Any binder for this site has to cover a greasy patch while getting along with the polar, partly charged rim around it. The target is a polymerase nucleotidyl transferase domain-containing protein from Bacillales, and its helices present leucines and phenylalanines alongside asparagine, glutamate and arginine. Burying hydrocarbon is generally favorable, but a polar group stripped of water needs a new partner.

The target sequence is: MKNIPDFFDNYHLPDGLYECTIEEIEQRFLFSEKRIYLWGLFKNLINRLIGLGLKPKALLIDGSFVTGREEPGDVDFAALIPPPVIEEALKTLDEHDKHAIFLFMSPENQTAIRSLFGTHLLLADTEDSLNHWVDFFRTGGANGKLRDRDPERDPDWVIVPQSKGILKVYLDGGDI

The starting design is a 69-residue minibinder: MSRRERELRRFRKFFKQFIKENPQYAKYYDEDDDDDDEDFVDRLRLPPEIRFIFLGWIDRKRREERRRR

Here is the predicted structure of the unmutated complex.
């Protein structure tokens, strides 16, 4: 239990932005077969981006994956990939790999990416842009309403807090 | 029908066509799982490298459909 706090209500991270490592996320959040499956797809997608020269500087991870939900639907994340990184990749890749970048960057393909890799791929080009996603992701739902039901935990009400915690990972030289 | 349900049905149609055009991947398609649109996507068993191939195939098919109008 290093940089990721305990759930404050047995389900949500306390409000905050928690810088952590990939290993800490794997130790805390791979507690079901569905989570292991989704995380594997997520890591394959990130490794594909790295192979194209598009290693994210940072990731934000949000949504039901970073809660107590037994079977989240996807891994919601935002990736910081500055334009100079993209420009350098486009200068050095062959035409096949350049096309692969287009596939990932096209808004028209995001539904297919979600279906194939179980993720919403959100891109940020600057730290300021990423910080707007931080604010958006930390905002919870309306108090007292059932928003996120998990039959495996408890079919009763899950109160969504007004604000909640999310995770940030820096990938500077680190492994994924 | 919700937006998510419509998206999943579209994805399912692409997957069936992808398998027909690429029968070497037929072992990843189970017709018995095909009876329930919402369960189909959750049971997708394509290896990751094949998912990247399928993504490129989807993009090409969408571009071909747009050209026909």
């Amino acid at each position: 239990m290093k940089n990721i706090p305990d759930f404050f209500d047995n389900y949500h991270l306390p409000d905050g932005l928690y810088e952590c490592t990939i290993e800490e996320i794997e130790q805390r959040f791979l507690f079901s077969e569905k989570r292991i499956y989704l995380w594997g797809l997520f890591k394959n997608l990130i490794n594909r981006l790295i192979g194209l020269g598009l290693k994210p500087k940072a990731l934000l991870i949000d949504g039901s994956f970073v809660t107590g939900r037994e079977e989240p639907g996807d891994v919601d994340f935002a990736a910081l990939i500055p334009p100079p990184v993209i420009e350098e990749a486009l200068k050095t890749l062959d035409e096949h790999d350049k096309h692969a970048i287009f596939l990932f960057m096209s808004p028209e393909n995001q539904t297919a990416i979600r279906s194939l890799f179980g993720t919403h791929l959100l891109l940020a080009d600057t730290e300021d842009s990423l910080n707007h996603w931080v604010d958006f992701f930390r905002t919870g739902g309306a108090n007292g309403k059932l928003r996120d039901r998990d039959p495996e935990r408890d079919p009763d009400w899950v109160i969504v807090p007004q604000s909640k915690g999310i995770l940030k990972v820096y990938l500077d030289g680190g492994d994924i | 029908m919700s937006r998510r349900e419509r998206e999943l049905r579209r994805f399912r149609k692409f997957f069936k066509q992808f398998i027909k055009e690429n029968p070497q991947y037929a072992k990843y398609y189970d017709e018995d799982d095909d009876d329930d649109d919402e369960d189909f996507v959750d049971r997708l068993r394509l290896p990751p490298e094949i998912r990247f191939i399928f993504l490129g195939w989807i993009d090409r098919k969408r571009r071909e459909e747009r050209r026909r109008r």

All structures and effects on binding described here are computed, with nothing measured at the bench.

At the start, the binder's third helix lays Arg51, Phe52, Phe54 and Leu55 across the patch, while its first helix adds Glu7 and Phe11. This design is the current lead until a variant beats it, and each variant is built on the current lead and compared with it.

Against the target, R62K makes for an essentially unchanged binder in the prediction. The binder's Arg62 rests against the target's Glu108, forms a salt bridge with it, and hydrogen-bonds to its backbone and to neighboring Asn109. Lysine keeps only the backbone bond, which suggests that the other interactions add little. Arginine stays.

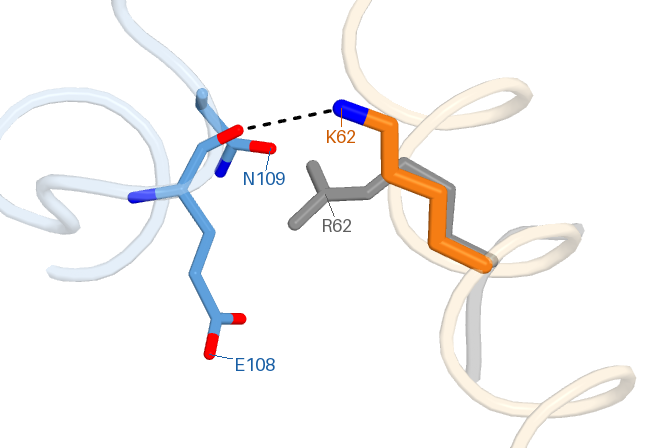
R62K beside the target's Glu108 and Asn109, with the old side chain in gray, the new one in orange and target residues in blue. These views use one predicted model apiece and draw its polar contacts as dashes; the text follows the consensus of the predictions, so the two can differ.

Introducing L55Y is predicted to lower binding. Leu55 sits against the target's Ile113 and Leu116, and with tyrosine there the binder cannot be placed reliably. A bulky ring tipped with a hydroxyl probably fits this nonpolar spot poorly, and leucine is kept.

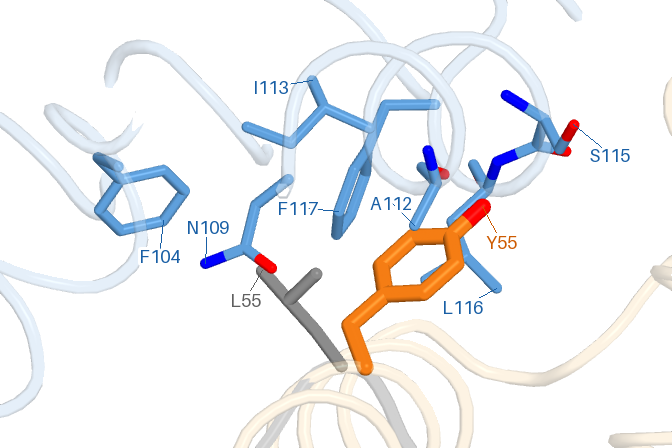
L55Y laid onto the current lead's pose, among target residues including Phe104, Ile113 and Leu116.

Under F11Q, the modelled interface becomes weaker. The binder's Phe11 covers the target's Ser115 and Leu116, whereas the glutamine variant has no dependable docking arrangement. A flexible, polar amide is presumably a poor replacement for a flat hydrophobic ring.

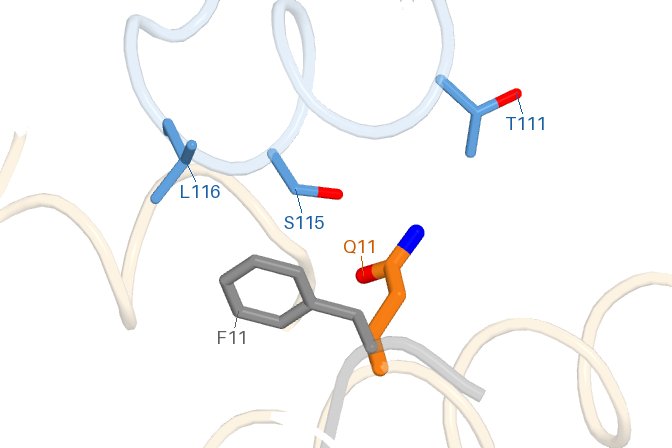
F11Q overlaid on the current lead's pose, near the target's Thr111, Ser115 and Leu116.

R51M makes for a worse predicted binder. Arg51 lies along the target's Leu41, Leu116 and Phe117 while hydrogen-bonding to Tyr37 and the backbone of Leu116. Methionine could imitate the greasy stem of arginine but cannot donate those bonds, which may be why this variant's placement is uncertain.

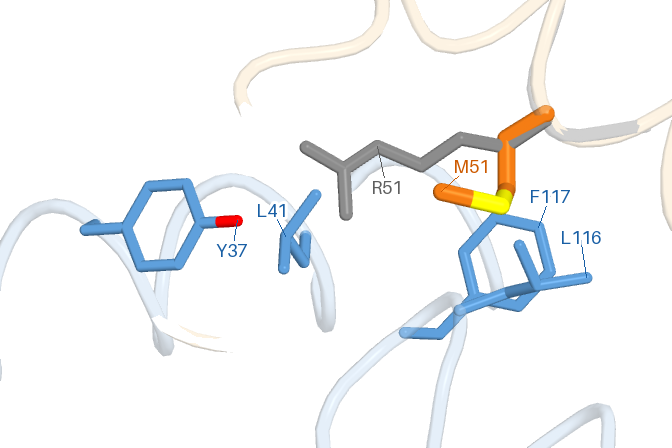
R51M laid onto the current lead's pose, with the target's Tyr37, Leu41, Leu116 and Phe117.

Introducing E7Q is expected to lower binding as well. The binder's Glu7 leans on the target's Thr111, and the variant yields no trustworthy complex. Glutamine has nearly the same shape, so the lost charge may matter, although the threonine contact does not explain why.

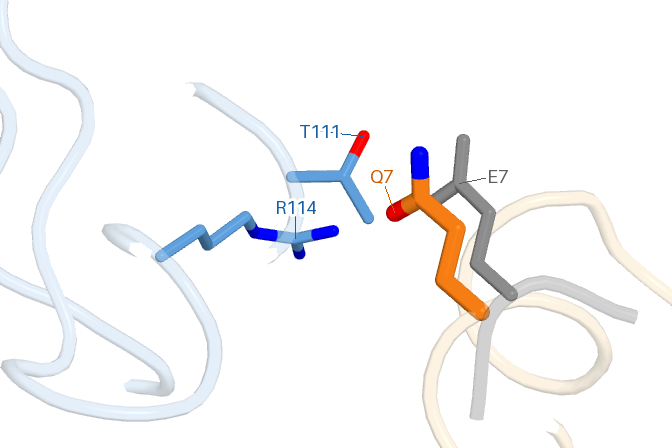
E7Q superimposed on the current lead's pose, next to the target's Thr111 and Arg114.

Under G56D, the computed interface becomes stronger. Gly56, on the third helix, only grazes the target's Leu103, but aspartate settles against it and hydrogen-bonds to the target's His99. Elsewhere, binder Leu55 reaches target Phe104, binder Asp59 bonds to target Asn109, and binder Arg45 meets target Tyr37, though Arg51 loses its bond to that tyrosine. Adding a side chain plausibly fills a gap and steadies the helix. This variant becomes the current lead.

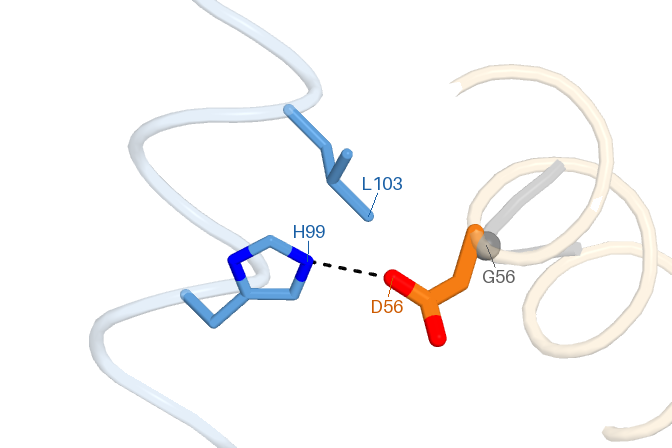
G56D with the target's His99 and Leu103.

Against the target, R63Q makes for a better binder in the model. Neither arginine nor glutamine at this third-helix position holds a lasting contact with the target, so the contacts offer no explanation. Less repulsion within an arginine-rich stretch is one possibility. The substitution is carried forward with G56D.

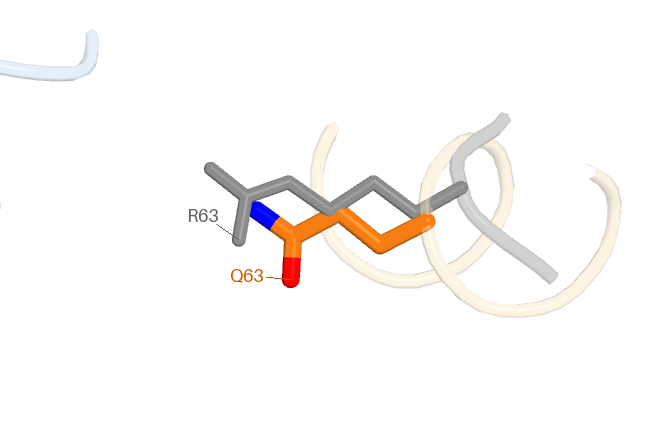
R63Q, with no target residue near enough to draw.

Introducing D42W, R51K, D59S and R66A together lowers predicted binding. On the second helix, Trp42 touches the target's Lys34 and Tyr37 but gives up aspartate's salt bridge to Lys34, which pairs with the binder's Glu38 instead. Lys51 keeps the bond to the target's Leu116 backbone while losing Leu41. Ser59 scarcely reaches the target's Leu103 and Asn109, and Ala66 drops the salt bridge to its Glu108. Any of these losses could contribute, and the set is discarded.

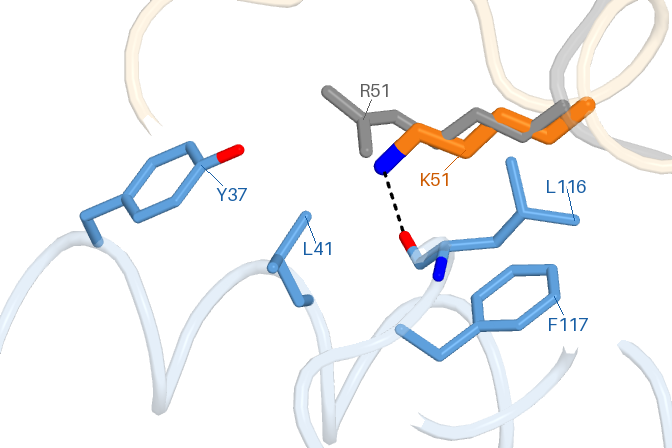
R51K beside the target's Tyr37, Leu41, Leu116 and Phe117.

Under R51D, F54A, D56Y and R62L, the predicted interface becomes far weaker, and no reliable complex emerges. In the current lead, Arg51 and Phe54 both cover the target's Leu116, Asp56 bonds to its His99, and Arg62 bonds to its Glu108 and Asn109. Putting a carboxylate by the hydrophobic patch while removing a ring looks costly, but the individual effects cannot be separated.

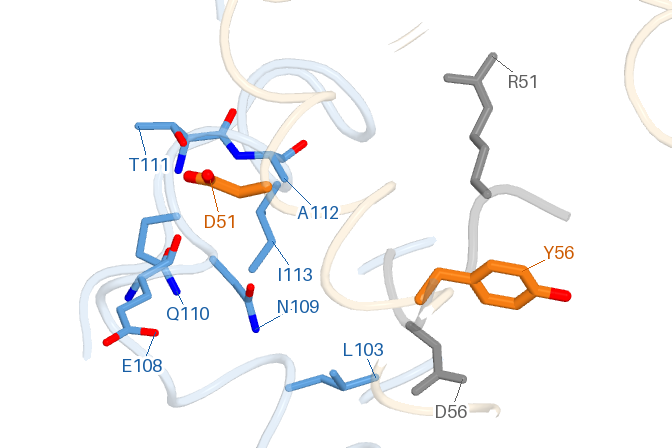
R51D and D56Y laid onto the current lead's pose, with target residues including Leu103, Asn109 and Ile113.

Combining V41A, R43N, P48I and R62L makes for a better predicted binder. Early in the third helix, Ile48 keeps proline's contact with the target's Asn44 and extends to its Phe117. Leu62 trades arginine's hydrogen bonds for simple packing against the target's Glu108, while Leu55 gains the target's Leu103 and Ala112.

The second helix meanwhile loosens its hold: Ala41 loses valine's contacts with the target's Tyr37 and Ser115, Asp42 parts from the target's Lys34, and position 43 remains unengaged. Better seating of the third helix may outweigh these losses. All four substitutions enter the current lead.

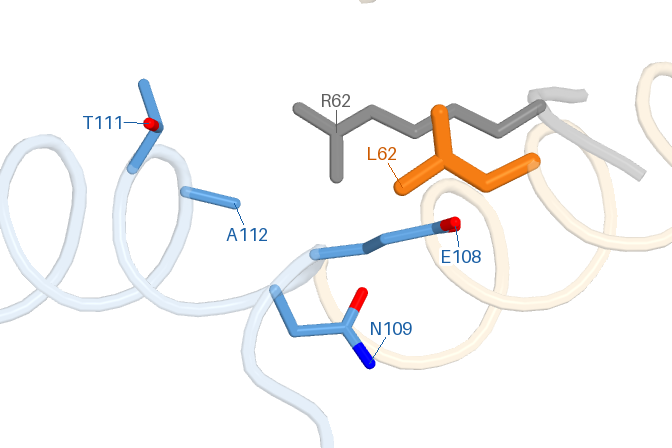
R62L near the target's Glu108, Asn109, Thr111 and Ala112.

Introducing E7F, L44M, R51W and R66M sharply lowers computed binding and leaves the binder's position unresolved. Leu44, in a binder loop, only brushes the target, but Glu7 touches the target's Thr111, Arg66 pairs with its Glu108, and Arg51 bonds to its Tyr37 and Leu116. The earlier single substitutions make positions 7 and 51 the likeliest suspects.

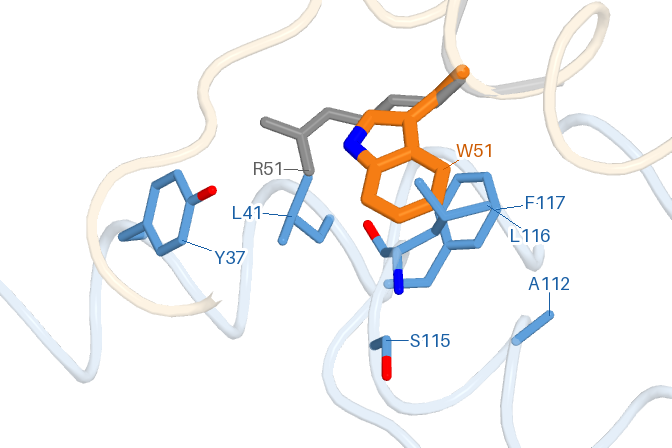
R51W overlaid on the current lead's pose, with target residues including Tyr37, Leu41, Leu116 and Phe117.

Under F54W, the modelled interface becomes much weaker. Phenylalanine and tryptophan both rest on the target's Leu116, so the contacts do not account for such a large drop. Perhaps the larger ring crowds its neighbors in the binder. Phe54 stays.

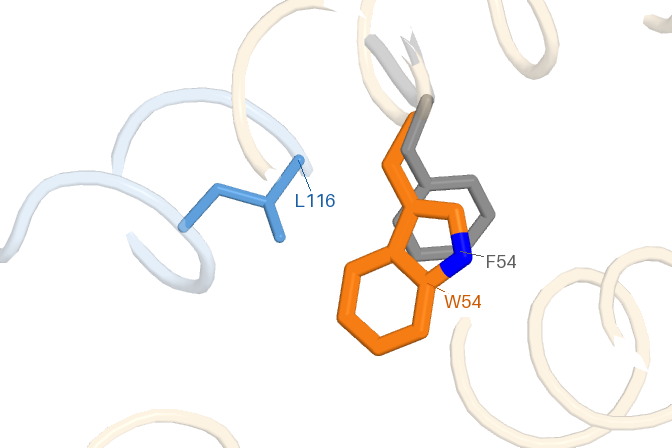
F54W against the target's Leu116.

Together, R4Y, R51Y, F52Y and R66N make for a far worse predicted binder, with no credible placement on the target. They remove Arg4 from beside the target's like-charged Arg114, but also replace the hydrogen-bonding Arg51 and the salt-bridging Arg66. Phe52 nestles among the target's Leu45, Arg48, Phe104 and Phe117, where an added hydroxyl could be hard to bury, though this variant does not isolate that effect.

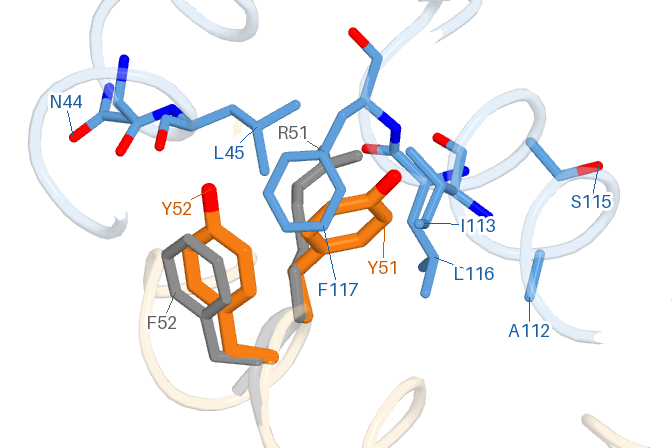
R51Y and F52Y laid onto the current lead's pose, near target residues including Leu45, Leu116 and Phe117.

Introducing R4E, I48V, F54Y and D56E is predicted to lower binding. The new charges look attractive, since Glu4 forms a salt bridge with the target's Arg114 and Glu56 forms one with its Arg48. However, position 56 loses its bond to the target's His99, Val48 falls short of its Phe117, and Tyr54 brings a polar group to the ring lying on its Leu116. Extra salt bridges evidently do not guarantee a gain, and the current lead stands.

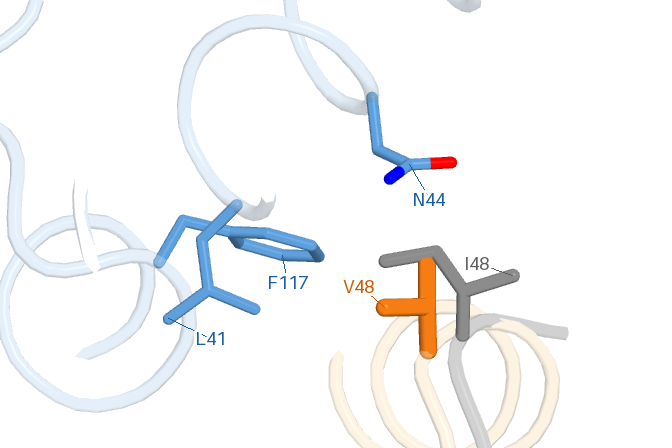
I48V with the target's Leu41, Asn44 and Phe117.

Under K27Q, the computed interface becomes stronger. This binder loop position has no persistent contact with the target before or after. Elsewhere, the binder's Leu44 backbone and Arg45 gain hydrogen bonds to the target's Tyr37, so the effect appears indirect, perhaps working through overall charge or loop shape. Gln27 joins the current lead.

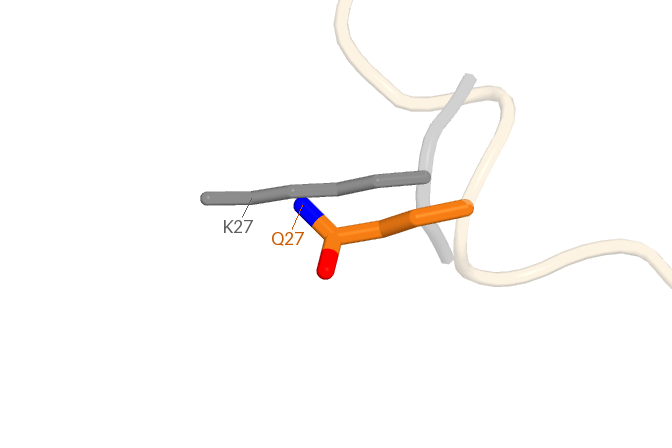
K27Q, with no target residue close enough to show.

Against the target, I48P makes for a worse binder in the prediction. Both residues touch the target's Asn44, but restoring proline costs binder Leu55 its contact with target Ala112 and binder Glu7 a hydrogen bond to target Thr111. Proline's constrained backbone may change how the third helix sits. This reversal suggests that isoleucine contributes to the earlier combined gain, and Ile48 is retained.

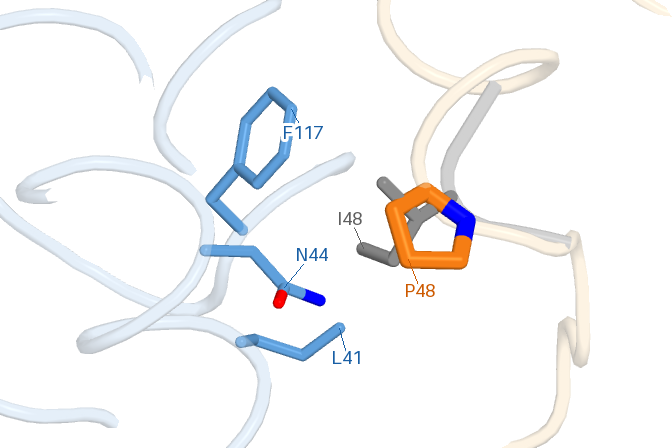
I48P beside the target's Leu41, Asn44 and Phe117.

Introducing L8I leaves predicted binding about the same. On the first helix, Leu8 skims the target's Ser115, and isoleucine makes no consistent contact. The binder's Arg4 and Ala41 pick up Ser115, while Glu7 loses its bond to the target's Thr111 and Leu62 leaves the target's Glu108. These shifts seem to cancel, and Leu8 stays.

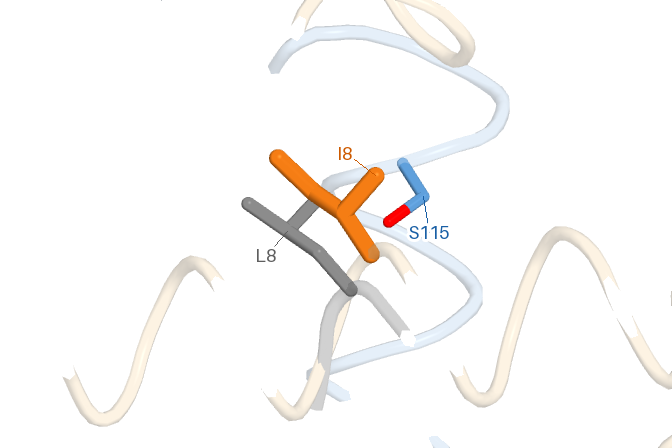
L8I near the target's Ser115.

The best design overall carries K27Q, V41A, R43N, P48I, G56D, R62L and R63Q. It is predicted to bind far better than the start, and its interface is modelled with confidence.

Its sequence is: MSRRERELRRFRKFFKQFIKENPQYAQYYDEDDDDDDEDFADNLRLPIEIRFIFLDWIDRKLQEERRRR

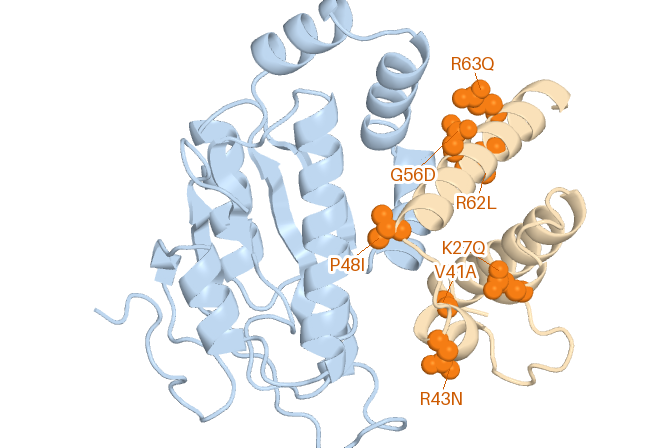
The whole final complex, with the target in pale blue, the binder in pale orange and side chains that differ from the start as orange spheres.

For this target, the predictions favor a helix that fits closely over the patch formed by Leu103, Phe104, Ile113, Leu116 and Phe117. On the binder, that means phenylalanine at 52 and 54, leucine at 55 and isoleucine at 48, supported by Phe11 from the first helix. Position 51 calls for arginine, which combines nonpolar packing with hydrogen bonding, and every variant replacing it fares worse.

At the rim, the predictions favor binder Glu7 beside target Thr111, aspartates at 56 and 59 near the target's His99 and Asn109, and a loop that hydrogen-bonds to its Tyr37. Binder position 62 is tolerant, and Arg66 keeps its salt bridge to target Glu108, though it is never tested alone. Away from the interface, glutamine is preferred to the original positive charges at 27 and 63. The changes to avoid are bulkier rings at 54 or 55, glutamine at 7 or 11, proline at 48, and new salt bridges that come at the expense of the hydrophobic fit.